Engineer: The target is a SAM domain-containing protein from Pancrustacea.

Target sequence: MVEDTSNSSNKPKGRDRPKSVYSWTVIDVQKWLRRHCSDYYQQYGNLFLQHDITGRALLRLNDNSLLRLGITDTTHREAIWREILKLRLKTDIMEIRDLQRRDAYNMSYDYYIA

Starting binder: PRLSPSERADEFRRGAAFMGELLELFEDFLSEYLDREGGSSSPEQIANVPAQVARLARKYGAIVFQ

Here is the predicted structure of the unmutated complex.
């Protein structure tokens, strides 16, 4: 008896623009922490969750902000802060690519956070 | 306003580690951009890439070294 399921290949969906970190929800931030800060997620993930850290908030965190969240280990703060800065740079790079593709429209949506 | 010797050492160390990781991100961006987007980008847009990279390097250098 042979049973062969045909779910091994799915058609890819049409590709829209990657989701901007500025649009990330608290859940998206948790996924990012698990993937890119995996050594620290079990210890600190709840701090980010309890403080409702969205993508906008994540991109603004610095060493002092991480300390105020309750991350007192300096080595851990530095490791997490470096991942956040890399994420900020990736976000800035994607903004440049978006503006170059839409030069007729000047996206006035600047890096502005009230 | 002057930083203490200890504060300057810490800032330099964080800056060195950060620069290494930034170089990886810039290298990835340039490789993808020149390989994939170059065909659909105008020569004018491609000529602007070095200026945009320099602007970002100054921005993040200021964040790291303040």
């Amino acid at each position: 008896m042979v049973e062969d399921t045909s779910n091994s290949s799915n058609k890819p969906k049409g590709r829209d623009r990657p989701k901007s970190v500025y649009s990330w929800t608290v859940i998206d931030v948790q996924k990012w922490l698990r993937r890119h800060c995996s050594d620290y997620y079990q210890q600190y993930g709840n701090l980010f969750l309890q403080h409702d850290i969205t993508g906008r908030a994540l991109l603004r965190l610095n060493d002092n902000s991480l300390l105020r969240l309750g991350i007192t280990d300096t080595t851990h703060r530095e490791a997490i802060w470096r991942e956040i800065l890399k994420l900020r740079l990736k976000t800035d790079i994607m903004e440049i690519r978006d503006l170059q593709r839409r030069d007729a429209y000047n996206m006035s949506y600047d890096y502005y956070i009230a | 306003p002057r930083l203490s010797p200890s504060e300057r050492a810490d800032e330099f160390r964080r800056g060195a580690a950060f620069m290494g990781e930034l170089l990886e991100l810039f290298e990835d961006f340039l490789s993808e951009y020149l390989d994939r987007e170059g065909g659909s980008s105008s020569p004018e847009q491609i000529a602007n890439v070095p200026a945009q990279v320099a602007r970002l390097a100054r921005k993040y250098g200021a964040i790291v070294f303040q």

Analyst: All structures and effects on binding here are a prediction model's presumably reasonable guesses, not measurements.

Engineer: What does mutating the binder's phenylalanine 18 to alanine do?

Analyst: The design ranks worse than the start, which remains the parent. Phe18, in the binder's first helix, rests against the target's Leu85. With alanine, the model cannot place the binder confidently, perhaps because a methyl group leaves that leucine uncovered.

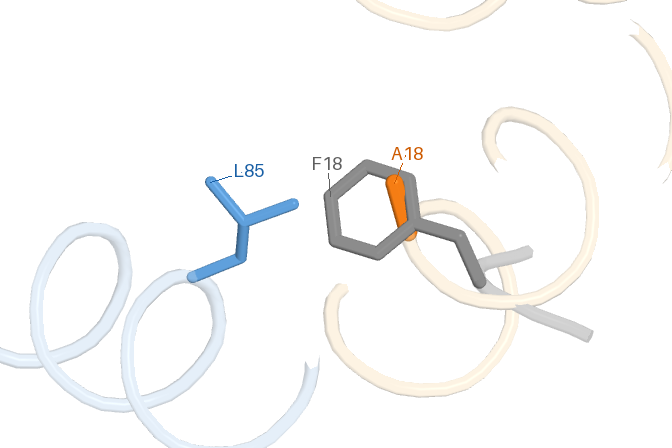
Phenylalanine 18 to alanine, overlaid on the parent's pose near target Leu85, with the old side chain gray, the new one orange and target residues blue. Each close-up shows one of several predicted models, with close polar atoms joined by dashes; the text follows the consensus of the predictions, so the two can differ.

Engineer: And tyrosine 60 to lysine, in the second helix?

Analyst: That ranks far lower. Tyr60 lies against the target's Arg88 and Leu89, and hydrogen bonds to their backbone and to Asp92. The lysine design has no reliable pose. Lysine could in principle pair with Asp92, but it probably cannot replace both the ring's packing and the hydroxyl's bonding.

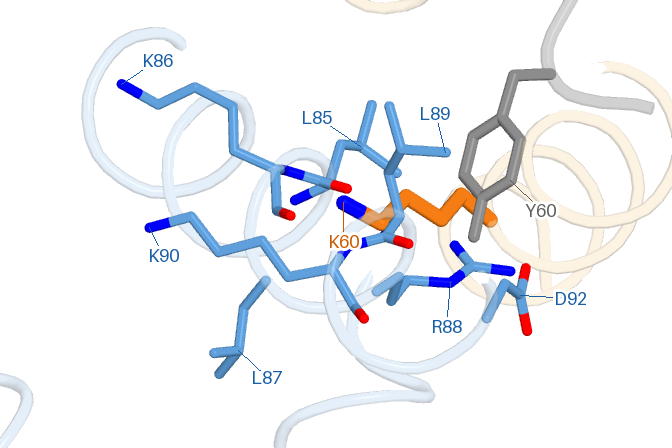
Tyrosine 60 to lysine, overlaid on the parent's pose near target Arg88, Leu89 and Asp92.

Engineer: What about phenylalanine 26 to tryptophan together with leucine 56 to tyrosine?

Analyst: The pair is computed to be unfavorable. In the parent, both residues touch the target's Leu89, one from each helix, and Leu56 also meets Asp92 and Ile96. The new placement is uncertain. Two larger side chains may crowd this patch, though this design cannot separate their effects.

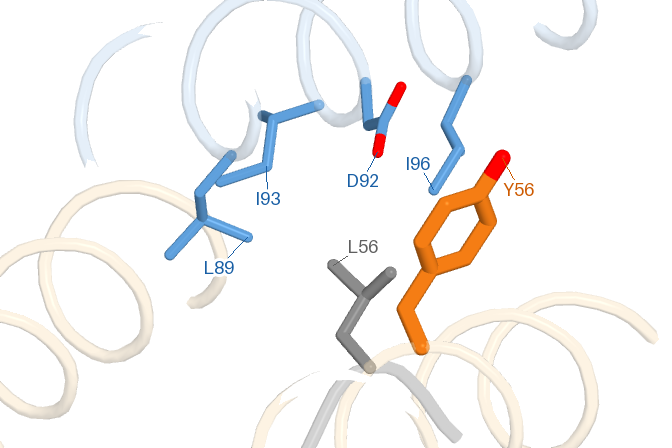
Leucine 56 to tyrosine, with target Leu89, Asp92, Ile93 and Ile96.

Engineer: How does leucine 22 to glycine fare?

Analyst: It comes out behind in the prediction. Leu22 also covers the target's Leu89, and without it no dependable pose emerges. Glycine removes the side chain and tends to loosen helices, so either effect could contribute.

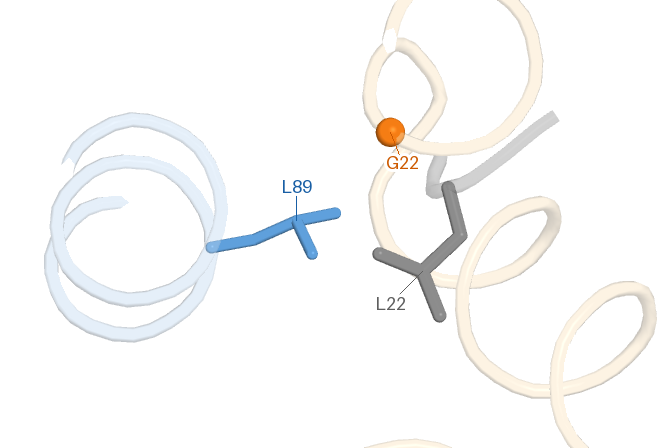
Leucine 22 to glycine, with target Leu89.

Engineer: Suppose we change glutamate 21 to arginine?

Analyst: The design is less likely to bind, by the model. From the first helix, Glu21 forms salt bridges with the target's Arg82 and Lys86. The new contacts are uncertain, but a positive side chain there would presumably turn attraction into repulsion.

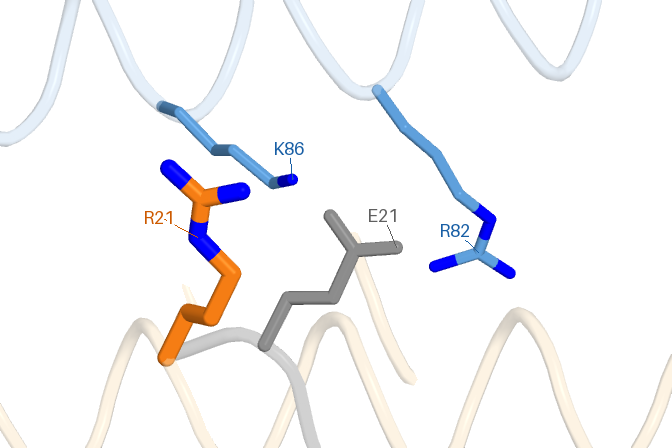
Glutamate 21 to arginine, with target Arg82 and Lys86.

Engineer: What happens with tyrosine 33 to tryptophan?

Analyst: This design ranks better and becomes the parent. Tyr33, in the first helix, only grazes the target's Gln100, and Trp33 makes no consistent contact with the target. The contacts do not explain the gain.

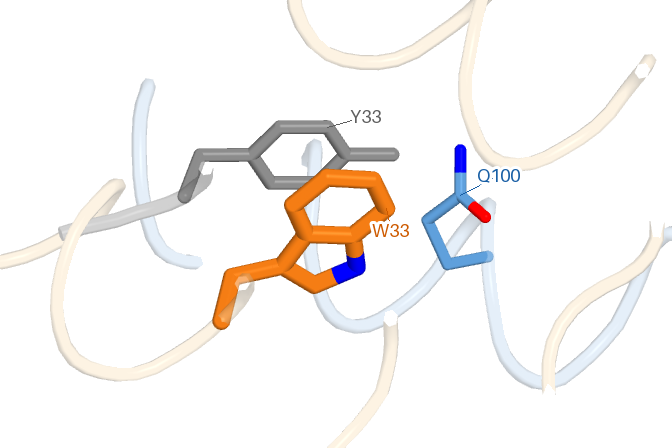
Tyrosine 33 to tryptophan, with target Gln100.

Engineer: And serine 41 to alanine?

Analyst: It probably ranks lower, so the parent keeps serine. Position 41 sits in the binder's loop, and neither side chain steadily touches the target here, which leaves the apparent drop unexplained.

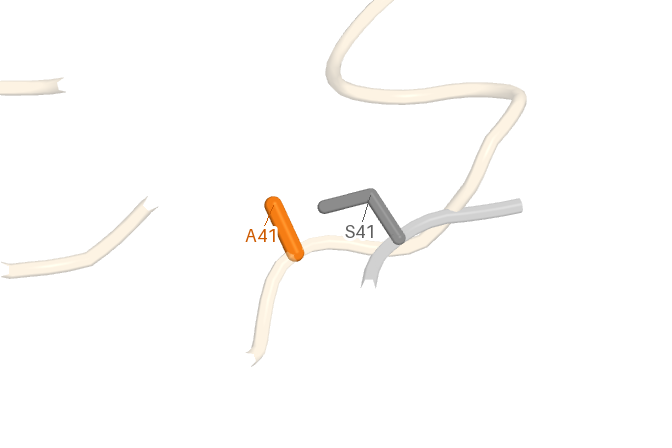
Serine 41 to alanine, with no target residue near enough to draw.

Engineer: What does leucine 56 to valine do?

Analyst: It comes out far behind in the prediction. In this parent, Leu56 sits against the target's Asp92 and Ile96, while the valine design cannot be placed reliably. Valine is still hydrophobic, but it is shorter and branches near the backbone, so it may both fall short of the target and suit the helix less.

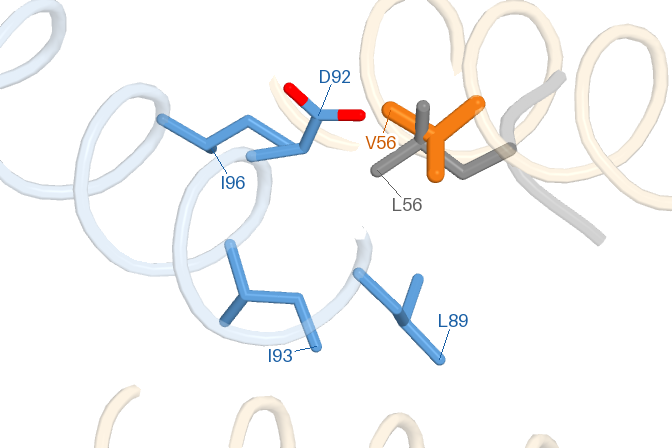
Leucine 56 to valine, with target Leu89, Asp92, Ile93 and Ile96.

Engineer: How about arginine 14 to histidine?

Analyst: That is computed to be strongly unfavorable. Arg14, in the first helix, makes a backbone hydrogen bond with the target's Arg82. Histidine leaves the pose in doubt. It is shorter and mostly neutral, so the position may need arginine's reach or charge.

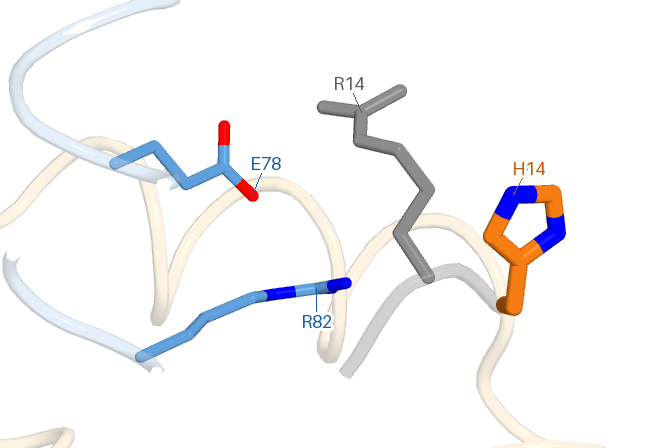
Arginine 14 to histidine, overlaid on the parent's pose near target Glu78 and Arg82.

Engineer: And leucine 22 to tyrosine?

Analyst: The design ranks far worse. Leu22 fits against the target's Lys86 and Leu89 in this parent, and tyrosine yields no trustworthy pose. Since glycine also ranks lower, the site seems to favor a medium-sized hydrophobic side chain.

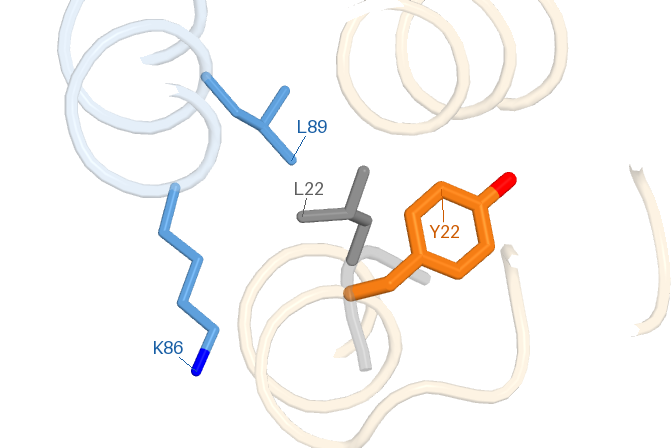
Leucine 22 to tyrosine, overlaid on the parent's pose near target Lys86 and Leu89.

Engineer: What about phenylalanine 26 to leucine?

Analyst: It ranks far higher and is carried forward. Where Phe26 touches the target's Leu89, Leu26 reaches both Leu89 and Ile93. The binder's Leu56 also regains contact with Leu89. A smaller, more flexible side chain may let both helices settle around this hydrophobic patch.

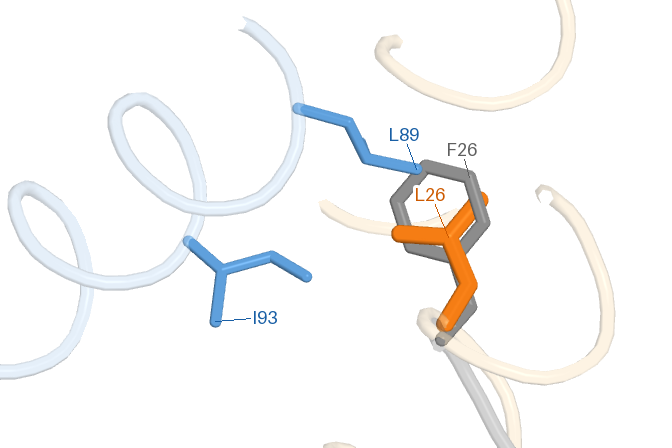
Phenylalanine 26 to leucine, with target Leu89 and Ile93.

Engineer: How does leucine 25 to methionine fare?

Analyst: It ranks about level, and the parent stays. Leu25, in the first helix, lies against the target's Leu89 and Lys90. The longer methionine keeps both and adds Lys86, but that extra contact brings no clear predicted benefit.

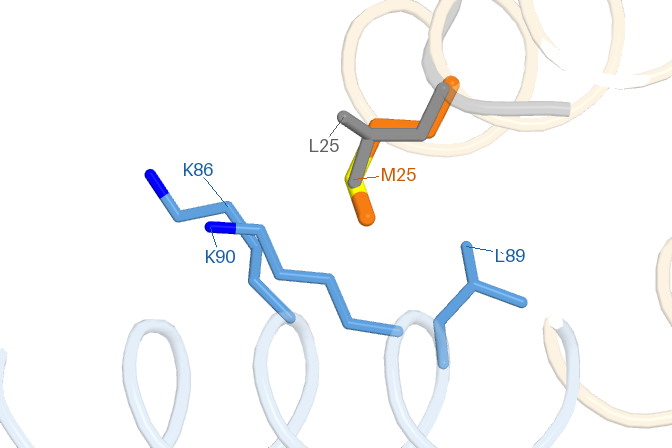
Leucine 25 to methionine, with target Lys86, Leu89 and Lys90.

Engineer: And leucine 25 to methionine combined with serine 41 to alanine?

Analyst: Together they come out ahead in the prediction, and both enter the parent. Met25 again adds the target's Lys86, while Ala41 gives up a hydrogen bond that Ser41 makes to the target's Gln100 in the outgoing parent. Methionine alone is neutral, and alanine alone probably ranks lower in an earlier parent. The benefit may depend on their context, and the contacts do not account for it.

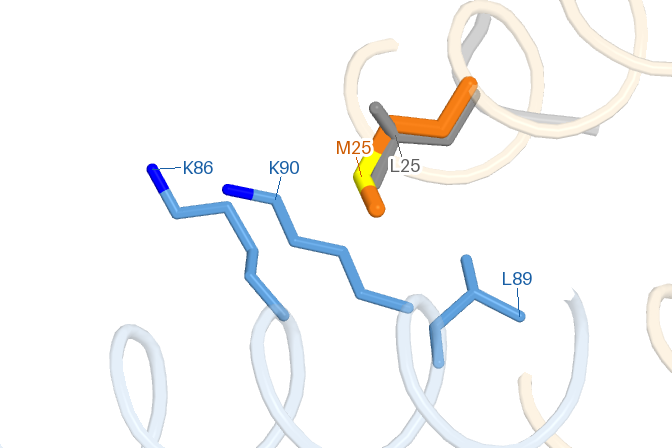
Leucine 25 to methionine in the paired design, with target Lys86, Leu89 and Lys90.

Engineer: What does leucine 56 to tyrosine do by itself?

Analyst: By the model, the design is far less likely to bind. Leu56 now nestles among the target's Leu89, Asp92 and Ile96. No convincing pose appears with tyrosine, whose ring is plausibly too bulky even with the smaller leucine at binder position 26.

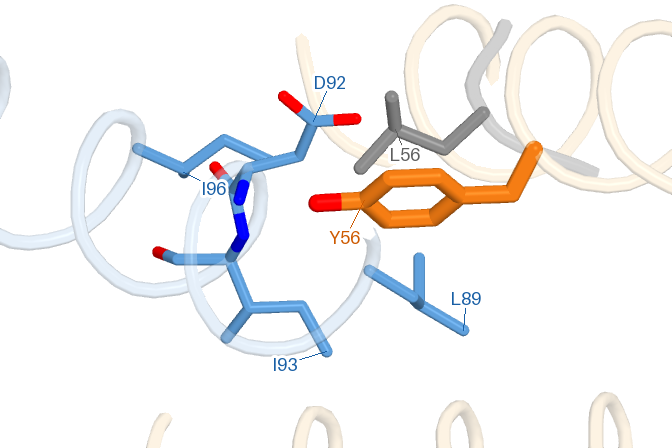
Leucine 56 to tyrosine, overlaid on the parent's pose near target Leu89, Asp92, Ile93 and Ile96.

Engineer: And leucine 56 to glutamine?

Analyst: This also ranks far lower, with no reliable placement. Glutamine is nearer leucine's size but would bring a polar amide against the target's Leu89 and Ile96. Taken with valine and tyrosine, it suggests that both leucine's shape and its hydrophobicity matter.

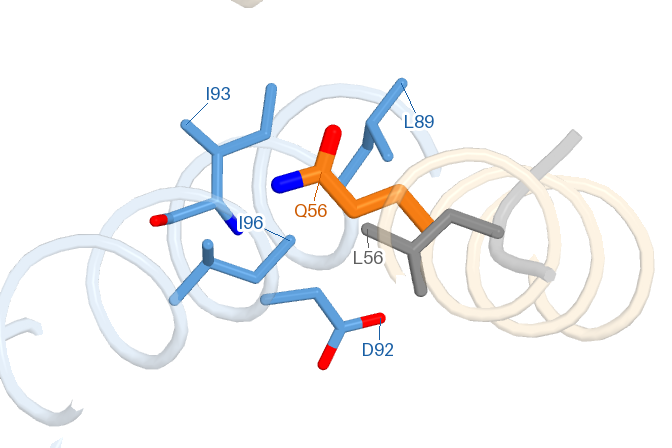
Leucine 56 to glutamine, overlaid on the parent's pose near target Leu89, Asp92, Ile93 and Ile96.

Engineer: What about glutamine 45 to aspartate with lysine 59 to arginine, both in the second helix?

Analyst: The combination ranks far worse. Gln45 hydrogen bonds to the target's Gln100, which Asp45 only brushes. Arg59 keeps lysine's salt bridge to the target's Asp92 but brings its positive charge close to Arg88. Elsewhere, the binder's Arg14 loses its bond to Arg82, and its Val49 loses contact with Gln100. Repulsion or a shifted fit could be responsible, but neither mutation can be singled out.

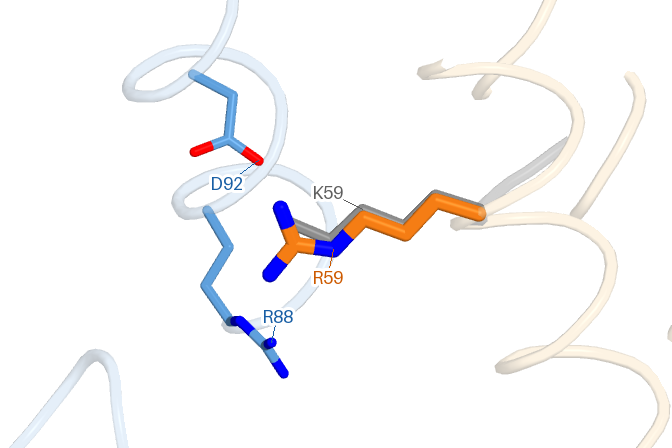
Lysine 59 to arginine, with target Arg88 and Asp92.

Engineer: How does lysine 59 to histidine fare?

Analyst: It comes out about even in the prediction, so the parent keeps lysine. The salt bridge to the target's Asp92 disappears, and His59 just skims Arg88. The binder's Gln45 also loses its hydrogen bond to Gln100, which suggests that neither polar contact is essential.

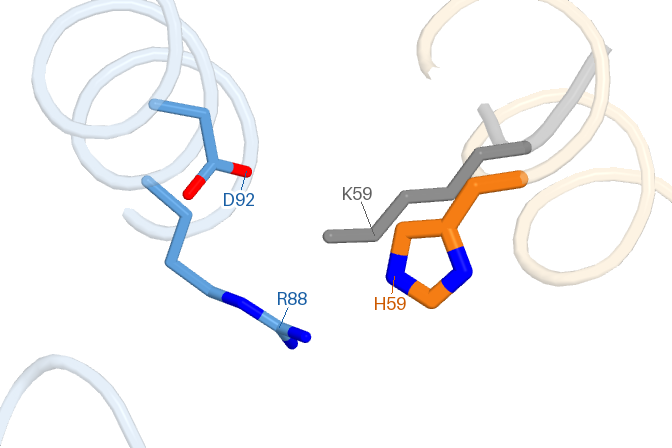
Lysine 59 to histidine, with target Arg88 and Asp92.

Engineer: Which design ranks highest overall?

Analyst: The one carrying leucine 25 to methionine, phenylalanine 26 to leucine, tyrosine 33 to tryptophan and serine 41 to alanine. It ranks far better than the start, and its interface is predicted with confidence.

Its sequence: PRLSPSERADEFRRGAAFMGELLEMLEDFLSEWLDREGGSASPEQIANVPAQVARLARKYGAIVFQ

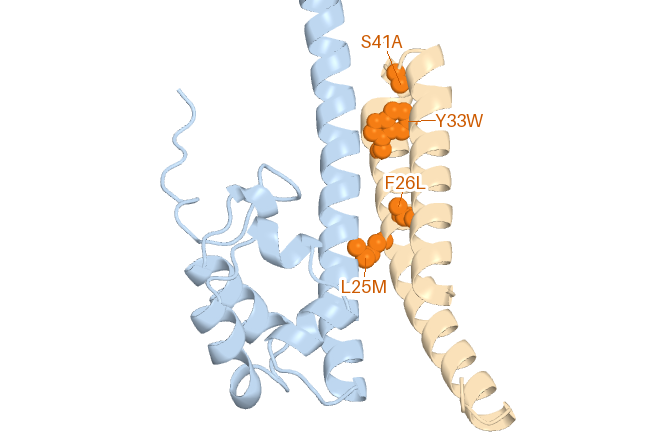
The whole final complex, with the target pale blue, the binder pale orange and side chains that differ from the start as orange spheres.

Engineer: So what does this target want from a binder?

Analyst: The predictions favor closely fitted hydrophobic cover over the target's helical Leu85, Leu89, Ile93 and Ile96. On the binder, that means a large hydrophobic residue like Phe18, leucines at 22, 26 and 56, and methionine or leucine at 25. Phe29 and Ile63 extend this surface, though neither is varied.

Around that core, they favor Tyr60 for packing and hydrogen bonding near the target's Leu89 and Asp92. They also favor complementary charges, with the binder's Glu21 facing Lys86 and its Arg14 pairing with Glu78 in the final design. Position 59 accepts lysine or histidine.

The changes to avoid, by the model, are shrinking binder positions 18, 22 or 56, putting aromatic rings at 22, 26 or 56, making 56 polar, reversing the charge at 21, and trading Arg14 for histidine or Tyr60 for lysine. Asp45 combined with Arg59 is also disfavored.